The target is a bacterial colicin E3-like ribonuclease domain-containing protein.

Target sequence: MIAEVQQERSGCAILFHPHEGENNLTRLPIPKPSILDECDYLGAFSGERRWRSLDCKRLYTWDSLHGEIEVFNARGKHLGSVDPVTGALLKDAVRGRTIDV

Starting minibinder: QMTAEERLAEVIRENPDKYREGEEILARYLREVRALGSVTRREAAEILDRFRAEMERAGVPPLIGDVAFFALSRLARALLQ

Modelled complex:
Amino acid sequence: MIAEVQQERSGCAILFHPHEGENNLTRLPIPKPSILDECDYLGAFSGERRWRSLDCKRLYTWDSLHGEIEVFNARGKHLGSVDPVTGALLKDAVRGRTIDV
Amino acid sequence: QMTAEERLAEVIRENPDKYREGEEILARYLREVRALGSVTRREAAEILDRFRAEMERAGVPPLIGDVAFFALSRLARALLQ
């Protein structure tokens, strides 16, 4: 069960050069499927989309620069970043990183 | 330079008893949710919260427990009323 989730991971990132005189250097889309499909979308807060786990204990945002999901507890403290397909931890919590709840 | 899959595999290799215990807990919860057949959002949230607490009490590493949580969440969401 757990290993099967891992096997369906795929990644394809396309890097765009900033030659158009607009926008960011790279924006990675949310993969399909992703663990955010199992979450409730809450809308955008200060321009950043936010999701919540079904048990209401975790909040998520999409880091389009790194292609990762940032994870926060319900009080807005950062818990780390996770892989969008599997939910597996990629990076530990960053001290002092928060979102407004 | 480890991928998420390589990190997970290492944690599983280093914690075989906790991985087995986590799989057993997950299997029990999957059977519980299937037996209910449908759930309200409140019921799903309570079941998932209990699941997370049980995984924590068993000492299942968070890297294993979080993957298992989304597996259970997928089923619960499919059965929402």

All structures and binding outcomes here are computed, not measured.

The first design changes binder phenylalanine 69 to tyrosine, and is predicted to bind less tightly than the parent sequence. Phe69 rests against the target's Ser53 and Asp55. With a hydroxyl added, the binder has no reliable placement, so contacts cannot explain the loss.

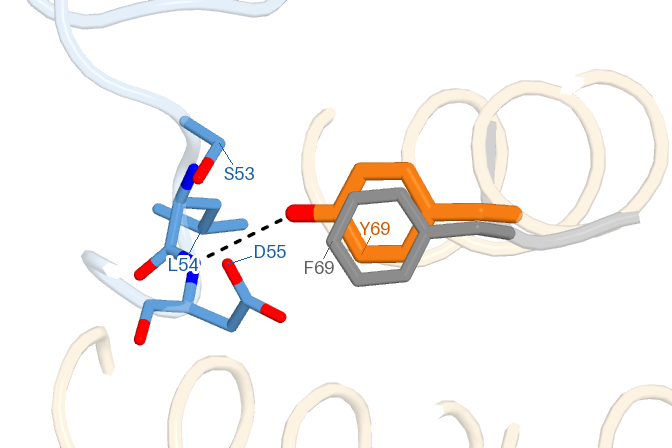
Phenylalanine 69 to tyrosine by target Ser53, Leu54 and Asp55, with the old side chain gray, the new orange and the target blue. These views use one predicted model apiece and draw its polar contacts as dashes; the discussion ignores those that don't recur across predictions.

Next come alanine 45 to isoleucine, leucine 63 to phenylalanine and phenylalanine 70 to alanine, giving a much looser binder in the model. The original residues touch target Asp55, Ala88/Leu89 and Ile35/Tyr60, respectively. The variant's position is uncertain, and either crowding or losing the ring could be responsible.

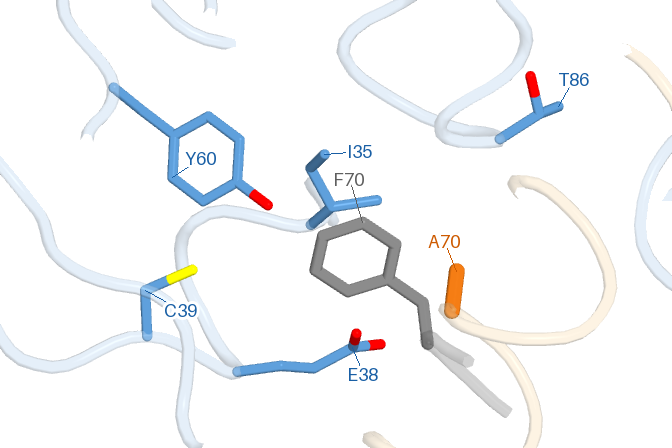
Phenylalanine 70 to alanine near target Ile35 and Tyr60.

Alanine 71 to arginine likely leaves binding about the same. Neither side chain steadily touches the target, though binder Phe69 slips off target Ser53. The parent sequence stays.

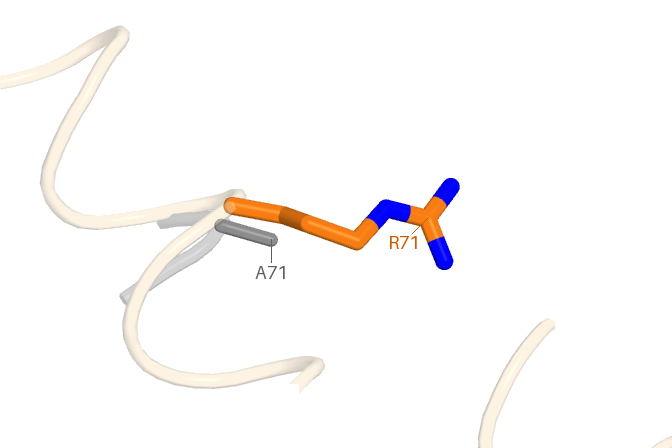
Alanine 71 to arginine, with no target residue close enough to draw.

With arginine 77 to valine, the binder's hold is expected to loosen. Arg77, on helix 4, forms a salt bridge with target Asp40, lies against Glu38 and hydrogen-bonds to the Asp37 backbone. Valine lacks the reach and charge for this acidic patch, which may be why no clear docking emerges.

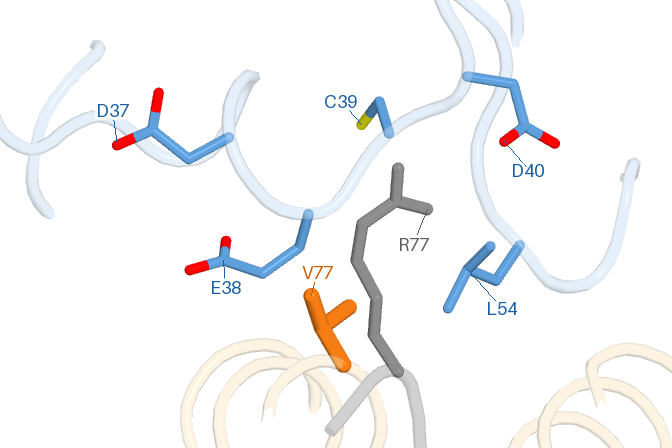
Arginine 77 to valine beside target Asp37, Glu38 and Asp40.

When glutamate 5 to phenylalanine, arginine 7 to glutamine and aspartate 66 to serine are introduced, the modelled complex is weaker and its arrangement uncertain. In the parent sequence, Arg7 hydrogen-bonds to the backbone of target Leu89 and Leu90, Asp66 grazes Gly87, and Glu5 has no lasting contact. No edit can be singled out.

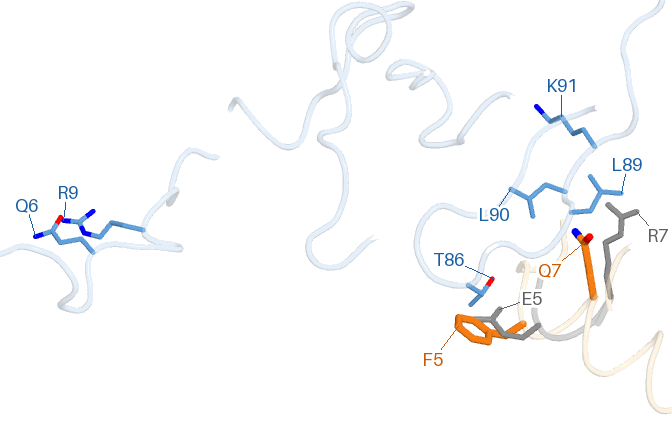
Glutamate 5 to phenylalanine and arginine 7 to glutamine near target Leu89 and Leu90.

The arginine 52 to lysine design is predicted to bind far less tightly. Binder Arg52, on helix 3, pairs with target Asp55 despite the like-charged target Arg58 nearby. Lysine keeps the charge but yields no dependable complex, suggesting that arginine's length and broad hydrogen-bonding tip matter.

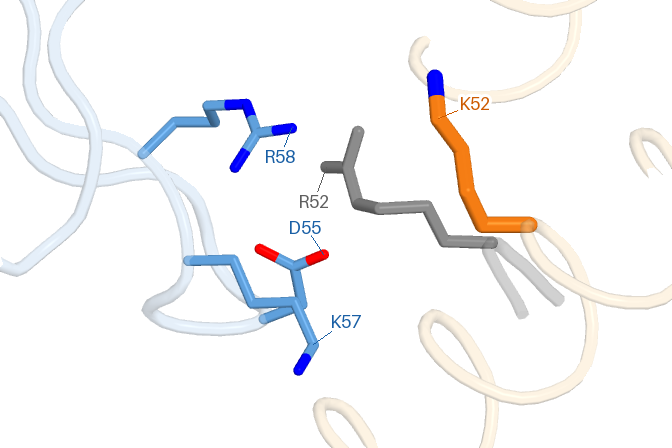
Arginine 52 to lysine by target Asp55, Lys57 and Arg58.

Alanine 27 to threonine may well bind about as tightly as the parent sequence. This helix 2 position has no stable target contact either way. Binder Leu48 stops touching target Asp55, at little apparent cost, and the edit is not kept.

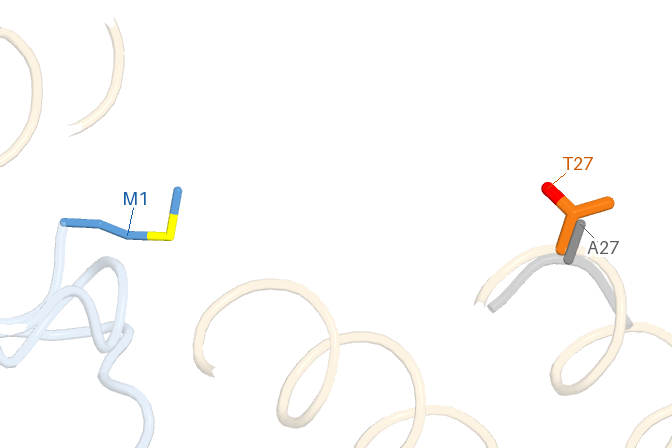
Alanine 27 to threonine near target Met1.

Arginine 74 to aspartate gives a far looser binder in the prediction. Arg74 leans on target Glu38 and forms a salt bridge with it. Aspartate probably turns that attraction into repulsion, and the binder finds no convincing position.

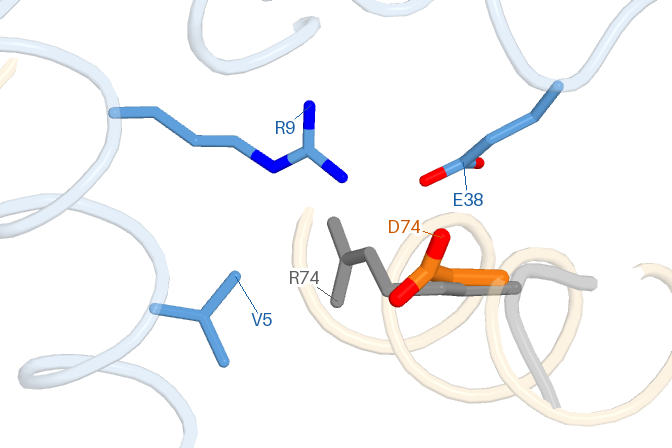
Arginine 74 to aspartate near target Glu38 and Arg9.

Together, aspartate 49 to glutamine, glycine 65 to serine and alanine 71 to arginine likely make a much tighter binder. Asp49 pairs with target Lys57 but sits close to the negative Asp55. Gln49 gives up the salt bridge, lies against both residues and hydrogen-bonds to the Asp55 backbone. Binder Phe70 also picks up target Gly87.

Positions 65 and 71 make no steady contact, and Arg71 alone changed little. A longer, uncharged side chain at 49 is therefore a plausible explanation, though this design does not isolate it. All three edits enter the parent sequence.

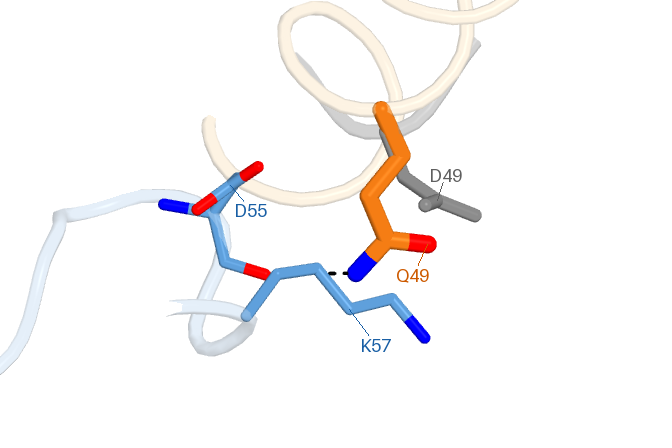
Aspartate 49 to glutamine beside target Asp55 and Lys57.

With arginine 41 to lysine, alanine 45 to isoleucine and phenylalanine 69 to tyrosine, the computed hold loosens sharply. Lys41 keeps the salt bridge to target Asp40 and touches Leu54, but approaches the target's positive Arg52. Ile45 still meets target Asp55, while Tyr69 leaves Ser53 and hydrogen-bonds to Asp55. Repulsion at 41 or bulk at 45 may outweigh that new bonding.

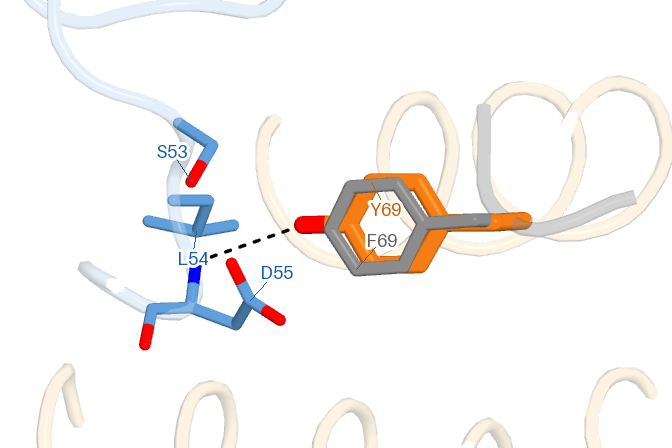
Phenylalanine 69 to tyrosine next to target Ser53, Leu54 and Asp55.

When glutamate 23 to lysine, valine 67 to tyrosine and phenylalanine 70 to arginine are combined, the predicted complex is much weaker. Glu23 has no regular partner, but Val67 sits against target Ala88, and Phe70 against Ile35 and Gly87. Extra bulk or charge may suit these nonpolar contacts poorly, though the variant cannot be placed with confidence.

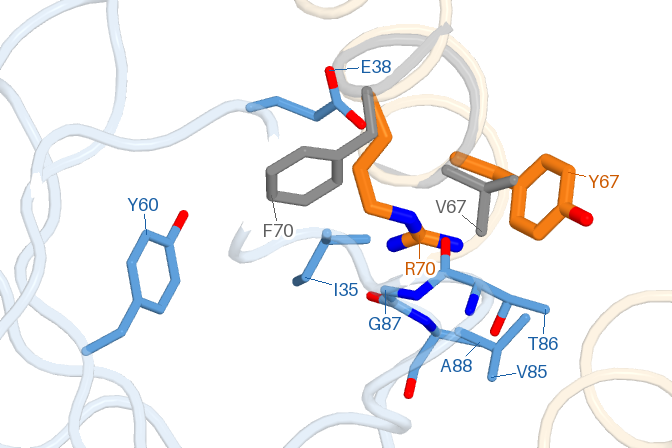
Phenylalanine 70 to arginine and valine 67 to tyrosine, overlaid on the earlier design's pose near target Ile35, Gly87 and Ala88.

A design with arginine 52 to phenylalanine, phenylalanine 70 to tyrosine and arginine 77 to tyrosine is expected to bind far less tightly. Its docking is unresolved. The edits remove the charges that pair with target Asp55 and Asp40 and add a hydroxyl to the ring by Ile35, any of which could hurt.

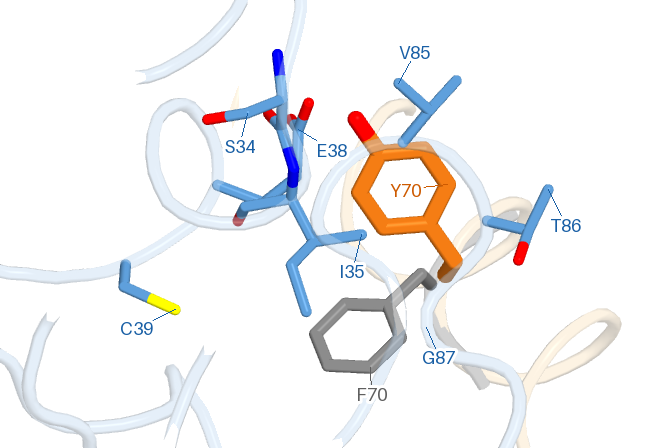
Phenylalanine 70 to tyrosine, overlaid on the earlier design's pose near target Ile35, Glu38 and Gly87.

Alanine 45 to glycine, phenylalanine 69 to methionine and phenylalanine 70 to tryptophan may well bind far less tightly than the parent sequence. The original residues cover target Asp55, Ser53, Ile35 and Gly87, and no trustworthy arrangement replaces theirs. Glycine can destabilize a helix, methionine lacks a ring and tryptophan may be too large, but these effects cannot be separated.

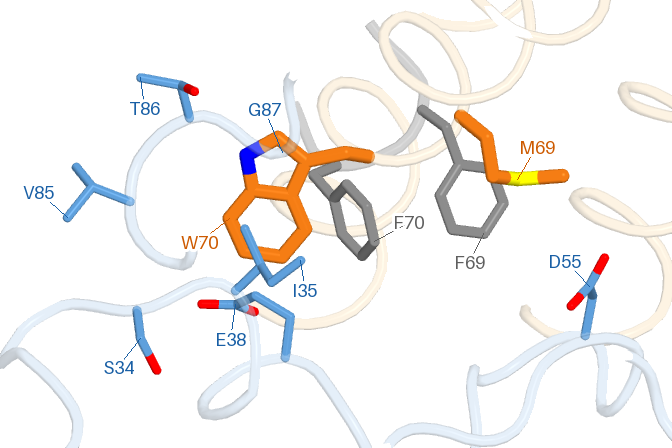
Phenylalanine 70 to tryptophan and phenylalanine 69 to methionine near target Ile35, Asp55 and Gly87.

Glutamine 49 to asparagine produces a much looser binder in the model. The shorter amide keeps the hydrogen bond to the target's Asp55 backbone and still touches Lys57, but no longer nestles against Asp55. Binder Leu63 also loses target Leu89. Removing the charge at 49 appears insufficient without glutamine's reach.

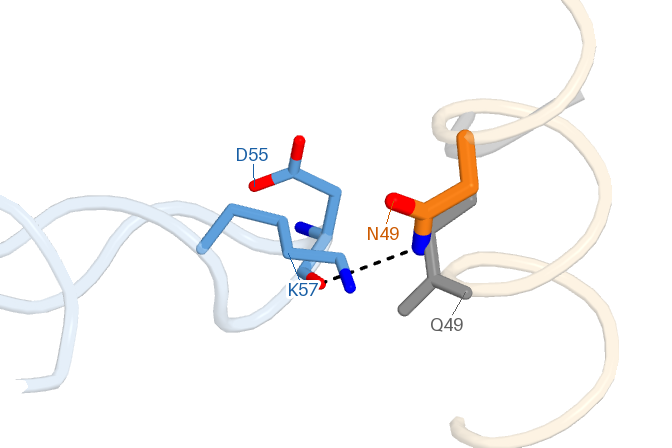
Glutamine 49 to asparagine beside target Asp55 and Lys57.

Arginine 41 to phenylalanine likely weakens binding greatly. The ring settles against target Leu54 and Cys56, but the Asp40 salt bridge disappears. Binder Arg7 and Arg77 also lose their hydrogen bonds to the target's backbone at Leu90 and Asp37, respectively. Nonpolar contact seems a poor substitute for arginine here.

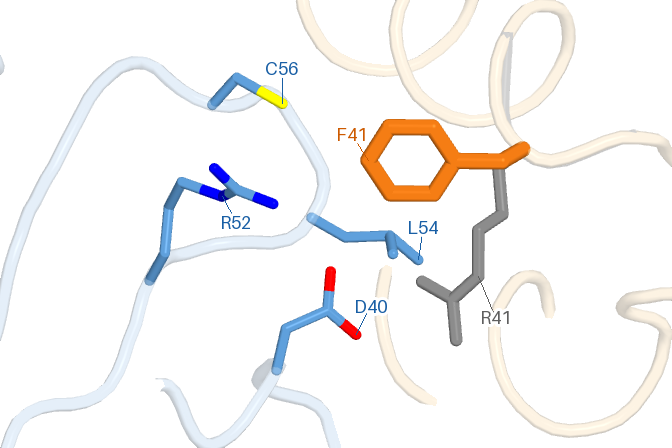
Arginine 41 to phenylalanine among target Asp40, Arg52, Leu54 and Cys56.

With phenylalanine 69 to tyrosine alone on the current parent sequence, the hold is predicted to tighten. The ring leaves target Ser53, stays against Asp55 and gains a hydrogen bond to its backbone. Binder Ser73 now hydrogen-bonds to target Glu38, while Arg77 lets go of the Asp37 backbone. The edit is kept.

The same edit hurt the starting design, so its benefit apparently depends on the Gln49, Ser65 and Arg71 background, perhaps because Gln49 also engages target Asp55. It also suggests that Lys41, Ile45 or both caused the loss when they accompanied Tyr69.

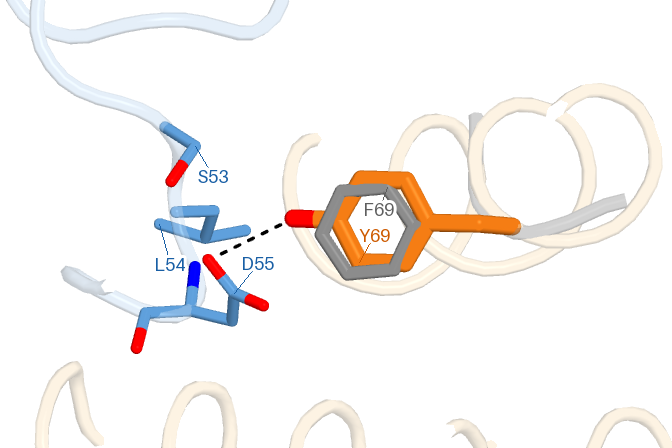
Phenylalanine 69 to tyrosine alongside target Ser53, Leu54 and Asp55.

The best design carries Gln49, Ser65, Tyr69 and Arg71, and is predicted, with a confidently modelled interface, to bind far more tightly than the start.

Final sequence: QMTAEERLAEVIRENPDKYREGEEILARYLREVRALGSVTRREAAEILQRFRAEMERAGVPPLISDVAYFRLSRLARALLQ

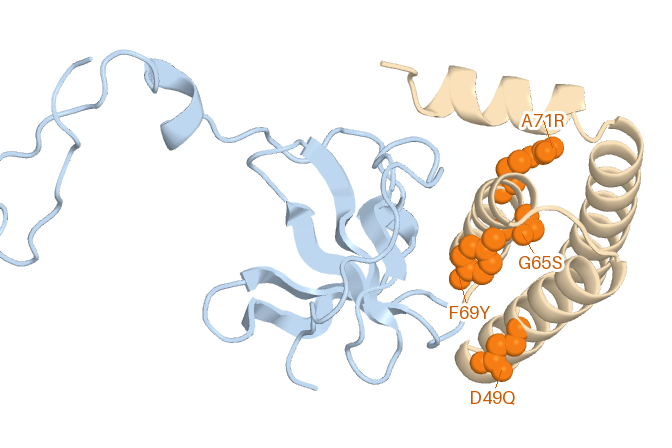
The final complex, with the target pale blue, the binder pale orange and the side chains that differ from the start as orange spheres.

Against this target, the predictions favor arginines on binder helices 3 and 4 facing acidic residues: Arg41 and Arg77 with target Asp40, Arg74 with Glu38, and Arg52 with Asp55. Around target Asp55 they also favor hydrogen bonds to the backbone, from glutamine at binder position 49 and, in that background, tyrosine at 69.

Nonpolar contacts complete the modelled interface, with binder Ala44, Ala45 and Leu48 along target Leu54 and Asp55, Leu63 and Val67 by Ala88, and Phe70 on Ile35 and Gly87. Every design replacing Phe70 or Ala45 fares much worse, although always with other edits present. The predictions argue against shortening Gln49, placing an acid opposite target Glu38, or replacing the salt-bridging arginines, even with lysine.